Biochemist: The target is a DUF5615 domain-containing protein from the Terrabacteria group.

Its sequence is: MPRYLLDANLSPKVGRYLSVQFGLDVRSLLAMGLGEIPDHEVLRLARSAGRVVITLDRDFVQPFSTGERFEQGVIYLDLPNSRRYIPDIQQILGAFFQDEAGTIDLEHALVILGEDRMEIYHS

The starting minibinder, 67 residues long, is: RRRRSREERAAILRRFQRRFEREKRRRGIKRIYRIGAADSARALRTLARLMERLGMRELLEELRRAV

Backbone model:
């Protein structure tokens, strides 16, 4: 079962939702007091902890697009600003974890989630 | 048991992604799926699991025979 790390751009409430609804092991950077660390440190922390990063920040996608390998998975939420409220995030991640996450080796993938779109890139 | 080369797995992945997309459209499924891979073995497993989840039984069996 993969474990998860919420980037600081996601509320800890999203982490609690995922834990309660799906029994997922989710840590929140904001809840850990680590909201100010740079992206490369987020990735290093996630790798050392064996956690898949969940983020709203498209900068996490850039290493995959340049062919750079990422040993820990990333779930990137590609949503317009009007769809980034806590209930929107919970609905999109909830549907993903209910219906699709089991089809993917999440620890070795970049997953891009839009409202009606899923892109999966394996490293 | 045989081992597929990296090139062979990539070719199988590309072929079955096109067939998956055609079958998805024929069934009226609107959700957009894209699968890319530096690791074709993982991508093939993901594609097979999507076919299974979406009920594409004949296409899944053809993929299993190809790999």
């Amino acid at each position: 079962m993969p474990r998860y790390l919420l980037d600081a751009n996601l509320s800890p409430k999203v982490g609690r939702y995922l834990s309660v609804q799906f029994g997922l092991d989710v840590r929140s950077l904001l809840a850990m007091g680590l909201g100010e660390i740079p992206d490369h440190e987020v990735l290093r922390l996630a790798r050392s902890a064996g956690r898949v990063v969940i983020t709203l920040d498209r900068d996490f996608v850039q290493p995959f697009s340049t062919g750079e390998r990422f040993e820990q998975g990333v779930i990137y939420l590609d949503l317009p600003n009007s769809r980034r409220y806590i209930p929107d995030i919970q609905q999109i991640l909830g549907a993903f974890f209910q219906d699709e996450a089991g089809t993917i080796d999440l620890e070795h993938a970049l997953v891009i989630l839009g409202e009606d779109r899923m892109e999966i890139y394996h490293s | 048991r045989r081992r597929r080369s990296r090139e062979e797995r990539a070719a199988i992945l590309r072929r079955f992604q096109r067939r998956f997309e055609r079958e998805k459209r024929r069934r009226g499924i609107k959700r957009i799926y894209r699968i890319g891979a530096a690791d074709s073995a993982r991508a093939l497993r993901t594609l097979a699991r999507l076919m299974e989840r979406l009920g594409m039984r004949e296409l899944l069996e053809e993929l299993r025979r190809a790999v």

Where does it sit?

Structural biologist: Along the target's C-terminal strand and a neighbouring acidic helix. All structures and binding effects here are computed, not measured. The binder's strand pairs with the backbone of target Asp116, Met118 and Ile120, while its second helix faces target Asp99, Thr103, Asp105 and His122.

Biochemist: What is your verdict on the first trial, the binder mutation R31K?

Structural biologist: Neutral; predicted binding is flat, so the starting design stays. In the loop before the binder's strand, Arg31 forms salt bridges with target Glu100 and Asp116. Lysine keeps the Glu100 bridge and still rests against Asp116, which apparently suffices.

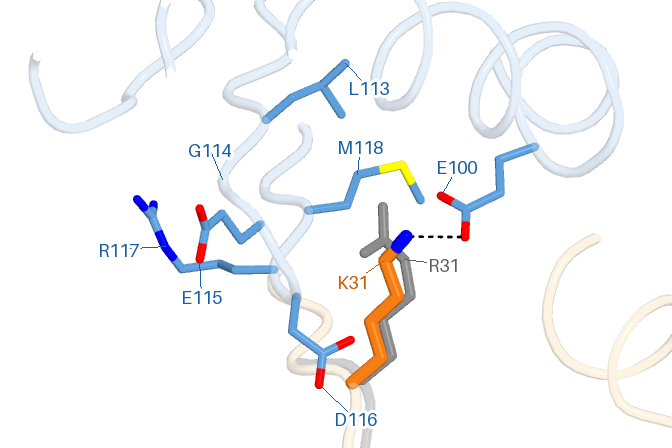
R31K near target Glu100 and Asp116, with the old side chain gray, the new one orange and target residues blue. In every panel, a dashed line is a polar contact in that particular model; a bond that most other predictions lack is treated as absent in the text.

Biochemist: Would R31Q make the binder better?

Structural biologist: Probably not; it is predicted to be worse. Glutamine still lies against target Asp116 but forms neither salt bridge, suggesting that this acidic patch prefers a positive charge.

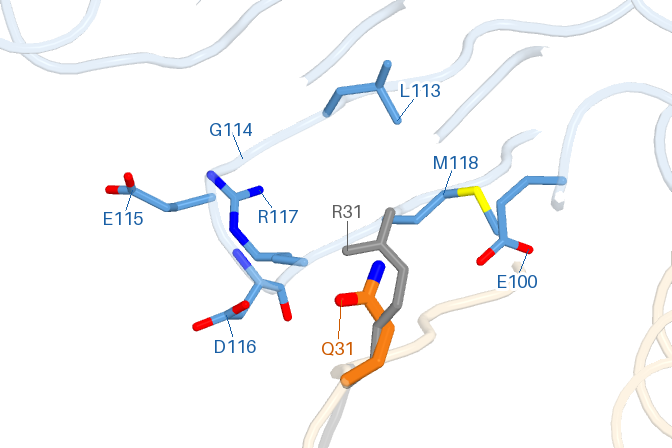
R31Q beside target Glu100, Asp116 and Arg117.

Biochemist: If I32R were the only difference, would binding remain the same?

Structural biologist: No, it is expected to increase, making this the best design so far. Either strand residue pairs with the backbone of target Asp116 and Met118. The contacts don't explain the gain: arginine sits near the positive target Arg117, and binder Arg34 loses its salt bridge to target Glu119.

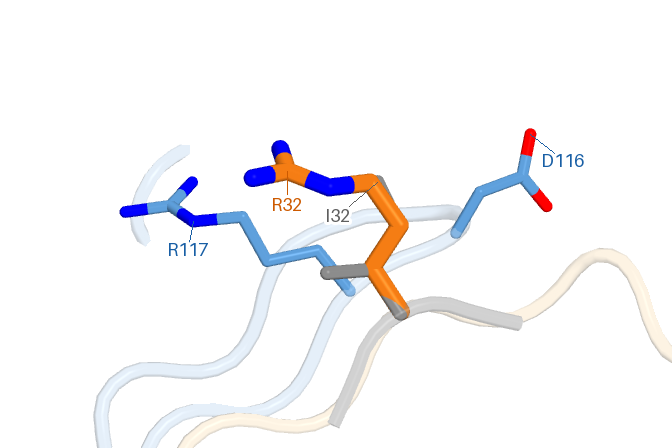
I32R beside target Asp116 and Arg117.

Biochemist: How would you judge R31K+L60A on top of that?

Structural biologist: Favourable; computed binding goes up, and both mutations carry forward. Lys31 keeps the bridge to target Glu100 but loses a hydrogen bond to target Glu115's backbone. Position 60, in the binder's third helix, has no lasting target contact either way. R31K was neutral earlier, but before I32R, so neither mutation can take the credit.

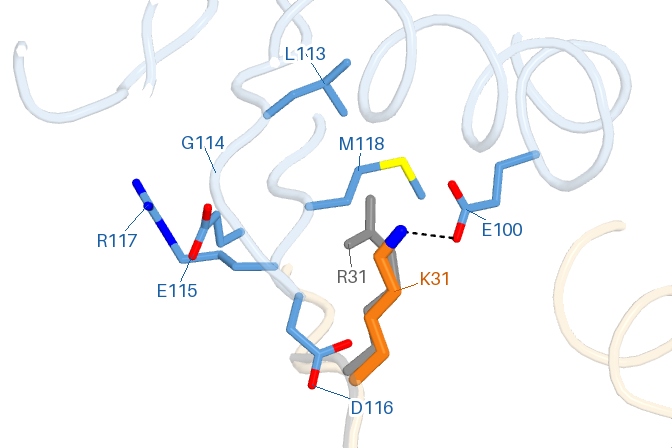
R31K with target Glu100, Glu115 and Asp116.

Biochemist: Would K31E+A43T be an improvement?

Structural biologist: Probably not; the prediction is far worse. Glutamate loses the bridge to target Glu100 and brings negative charge to an acidic patch. Position 43, in the binder's second helix, only grazes target His122 before and after. Repulsion is plausible, although the mutations aren't separated.

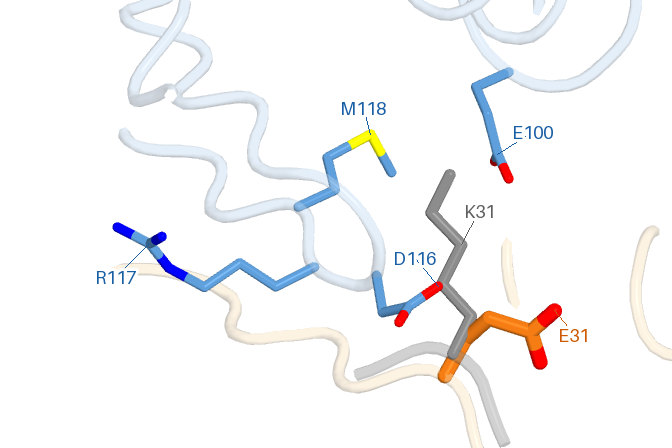
K31E near target Glu100 and Asp116.

Biochemist: With only G36D+D39N added to the best design so far, would binding stay the same?

Structural biologist: Yes, it is predicted to stay about the same, so neither is kept. Strand position 36 bonds to target Ile120 and His122 through its backbone, which aspartate preserves. Loop position 39 remains marginal, brushing target Ser123 and now His122.

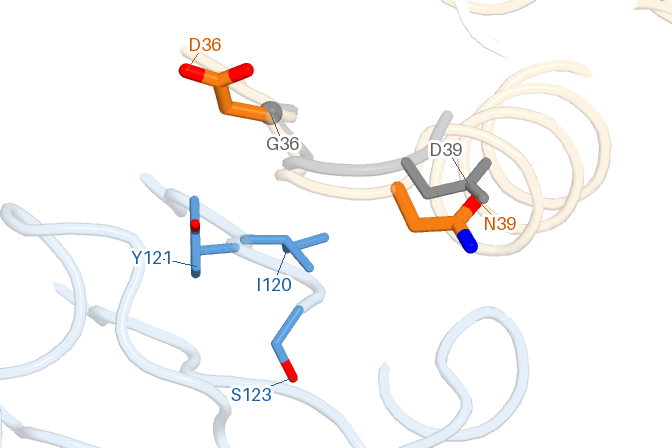
G36D+D39N with target Ile120, Tyr121 and Ser123.

Biochemist: What verdict would you give L50G?

Structural biologist: Unfavourable; modelled binding drops sharply. Like glycine, Leu50 hardly reaches target Thr103, yet without it binder Tyr33 loses its hydrogen bond to target Glu100, and binder Arg53 its salt bridge to target Asp99. Leucine may support the second helix and its packing within the binder.

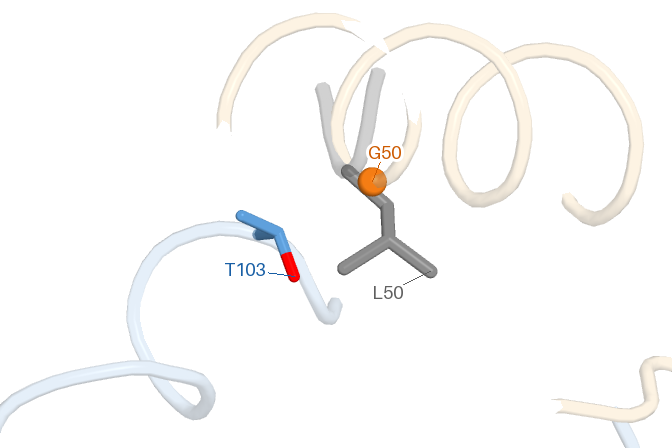
L50G opposite target Thr103.

Biochemist: Would R42H make the binder better?

Structural biologist: Probably not; it looks worse in the prediction. From the second helix, Arg42 forms a salt bridge with target Asp105 and lies against His108 and His122. Histidine keeps only the His122 contact, presumably because it is shorter and mostly uncharged.

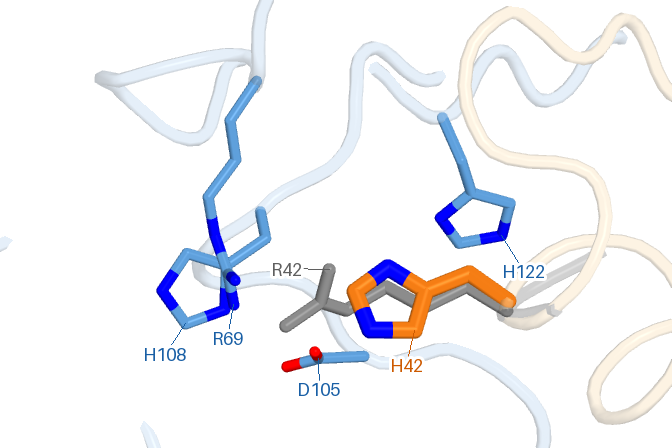
R42H among target Asp105, His108 and His122.

Biochemist: Would I35Y alone leave binding unchanged?

Structural biologist: No, a large decrease is predicted. Both side chains lean on target Ile120 from the strand, though binder Arg53 loses contact with target Thr103. The larger ring may fit poorly where compact isoleucine sits, but the contacts alone don't explain so large a drop.

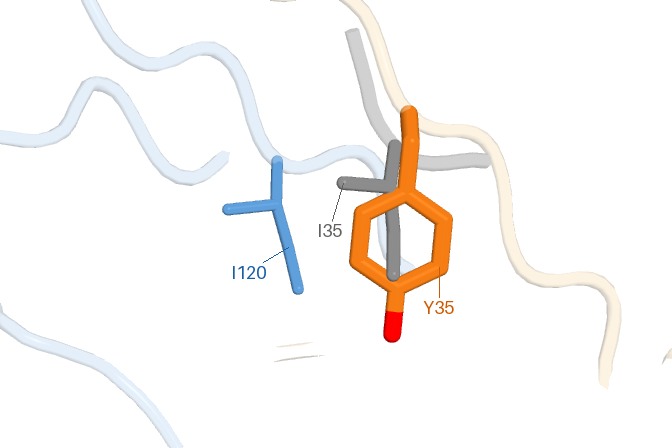
I35Y against target Ile120.

Biochemist: How do you rate L50Q?

Structural biologist: Unfavourable; predicted binding falls a long way. Glutamine gains hydrogen bonds to target Glu100 and Thr103, while binder Arg53 shifts its salt bridge from target Asp99 to Glu100 and releases the Gln98 backbone. As with glycine, losing leucine's hydrophobic packing may be the real cost.

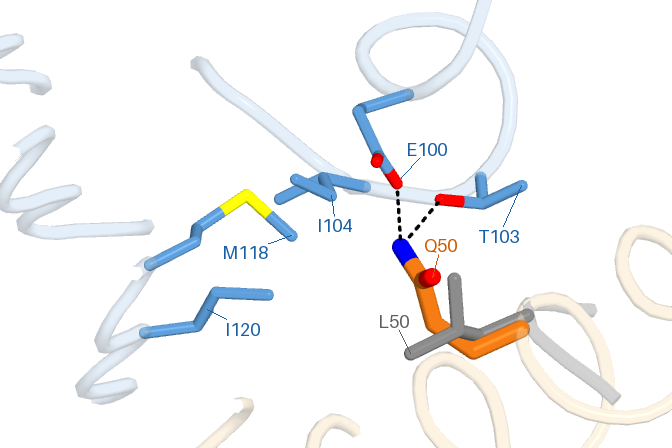
L50Q near target Glu100, Thr103 and Ile104.

Biochemist: Would R32E help?

Structural biologist: Probably not; computed binding looks unchanged, and Arg32 stays. Glutamate removes the like-charge pairing with target Arg117 and keeps the backbone bonds to Asp116 and Met118. Charge alone doesn't seem to govern this position.

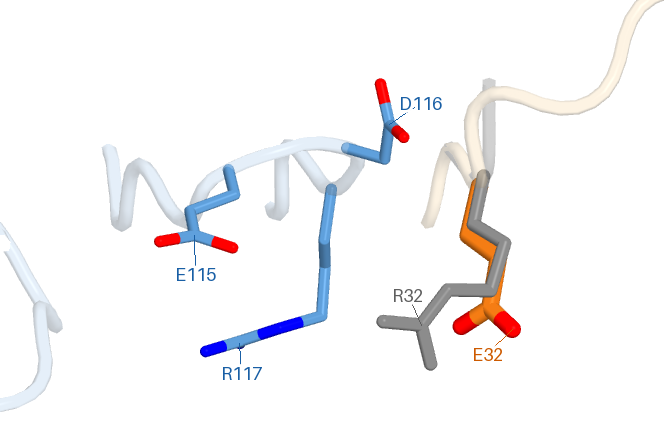
R32E beside target Glu115, Asp116 and Arg117.

Biochemist: If G36Q were the only change, would binding hold steady?

Structural biologist: Yes, it is expected to stay about level, so Gly36 remains. Glutamine retains the backbone pairing, and also touches and hydrogen-bonds to target Tyr121. An extra contact need not bring a net gain, perhaps because polar groups must give up water to make it.

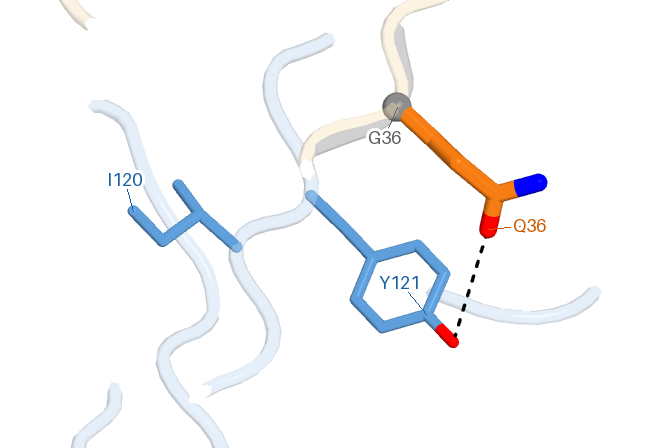
G36Q with target Ile120 and Tyr121.

Biochemist: What is your verdict on A37G?

Structural biologist: Favourable; predicted binding rises, and this becomes the best design so far. In the loop after the strand, Ala37 rests on target His122, whereas glycine only skims it and Tyr121. However, binder Asp39 gains a backbone hydrogen bond to target His122 and settles against it and Ser123. Glycine's flexibility may let the loop fit more closely.

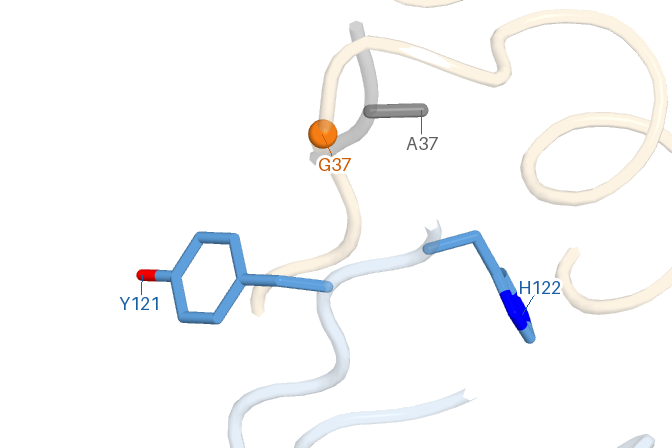
A37G beside target Tyr121 and His122.

Biochemist: Would R49M improve on that?

Structural biologist: Probably not; the prediction is essentially unchanged, so Arg49 stays. Either side chain reaches from the second helix to lie on target Thr103, suggesting that this contact needs no charge.

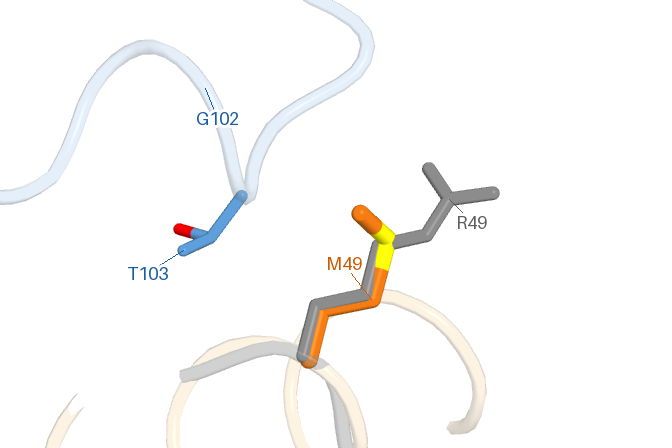
R49M near target Gly102 and Thr103.

Biochemist: Would binding remain the same with R32D+G37L?

Structural biologist: No, it is predicted to decrease greatly. Asp32 keeps its backbone pairing, but Leu37 has no stable target contact, and binder Gly36, Ala38 and Asp39 all lose backbone bonds to target His122. Leucine may distort the loop, though aspartate, a poor strand former, could also contribute.

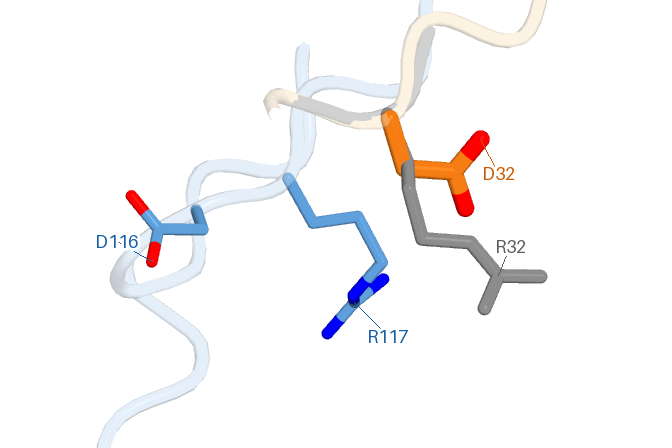
R32D beside target Asp116 and Arg117.

Biochemist: How would you judge A43F?

Structural biologist: Unfavourable; modelled binding goes down. Phenylalanine, like alanine, scarcely meets target His122, and binder Arg42 even gains a hydrogen bond to target His108. The contacts leave this decline unexplained.

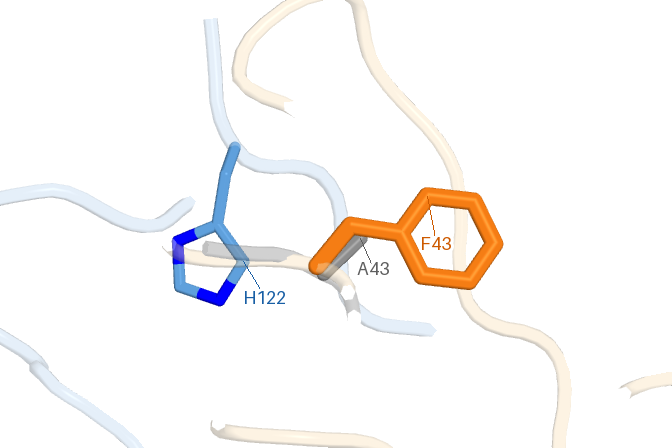
A43F near target His122.

Biochemist: Would T46M make the binder better?

Structural biologist: Probably not; it is predicted to be far worse. Thr46, in the second helix, sits against target Ile120 and hydrogen-bonds to His122. Methionine touches both, plus target Thr103 and Ile104, but loses that bond, and binder Ile35 loses contact with target Ile120. That suggests crowding.

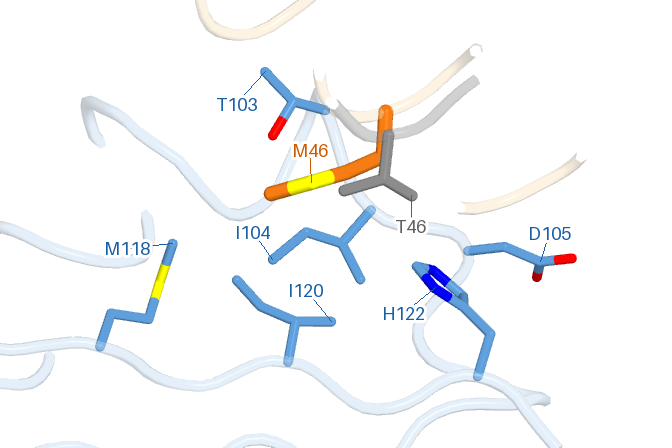
T46M among target Thr103, Ile104, Ile120 and His122.

Biochemist: Which design is best overall?

Structural biologist: The one carrying R31K+I32R+A37G+L60A. It is predicted to bind far better than the starting design, and its interface is modelled with confidence.

Its sequence is: RRRRSREERAAILRRFQRRFEREKRRRGIKKRYRIGGADSARALRTLARLMERLGMRELAEELRRAV

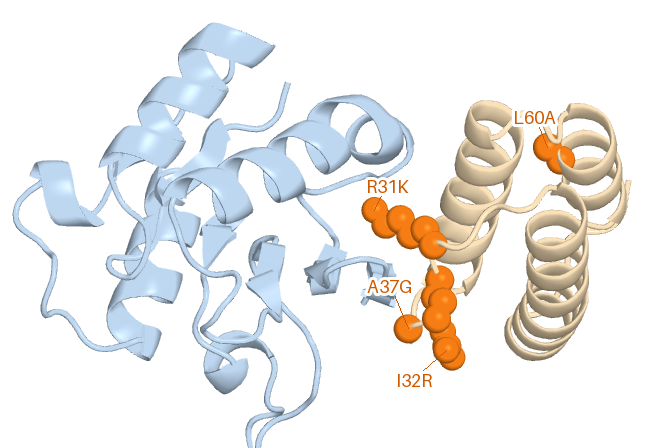
The whole final complex, with the target pale blue, the binder pale orange and side chains that differ from the start as orange spheres.

Biochemist: So what does this target want from a binder?

Structural biologist: The predictions favour a strand and loop, binder positions 32 to 39, pairing with the target's backbone from Asp116 to His122, with glycine at 37. Positions 32, 36 and 49 tolerate some variety. They also favour lysine or arginine at 31 for target Glu100, and arginine at 42 for target Asp105. Compact Ile35 and Thr46 suit target Ile120, with the threonine also bonding to target His122, while Leu50 seems to support the binder from within. Binder Tyr33 and Arg53 engage the acidic helix, though no trial varies them.

The predictions argue against removing the positive charge at 31 or 42, putting bulky residues at 35, 43 or 46, and trading Leu50 for glycine or glutamine, even when a replacement offers new contacts.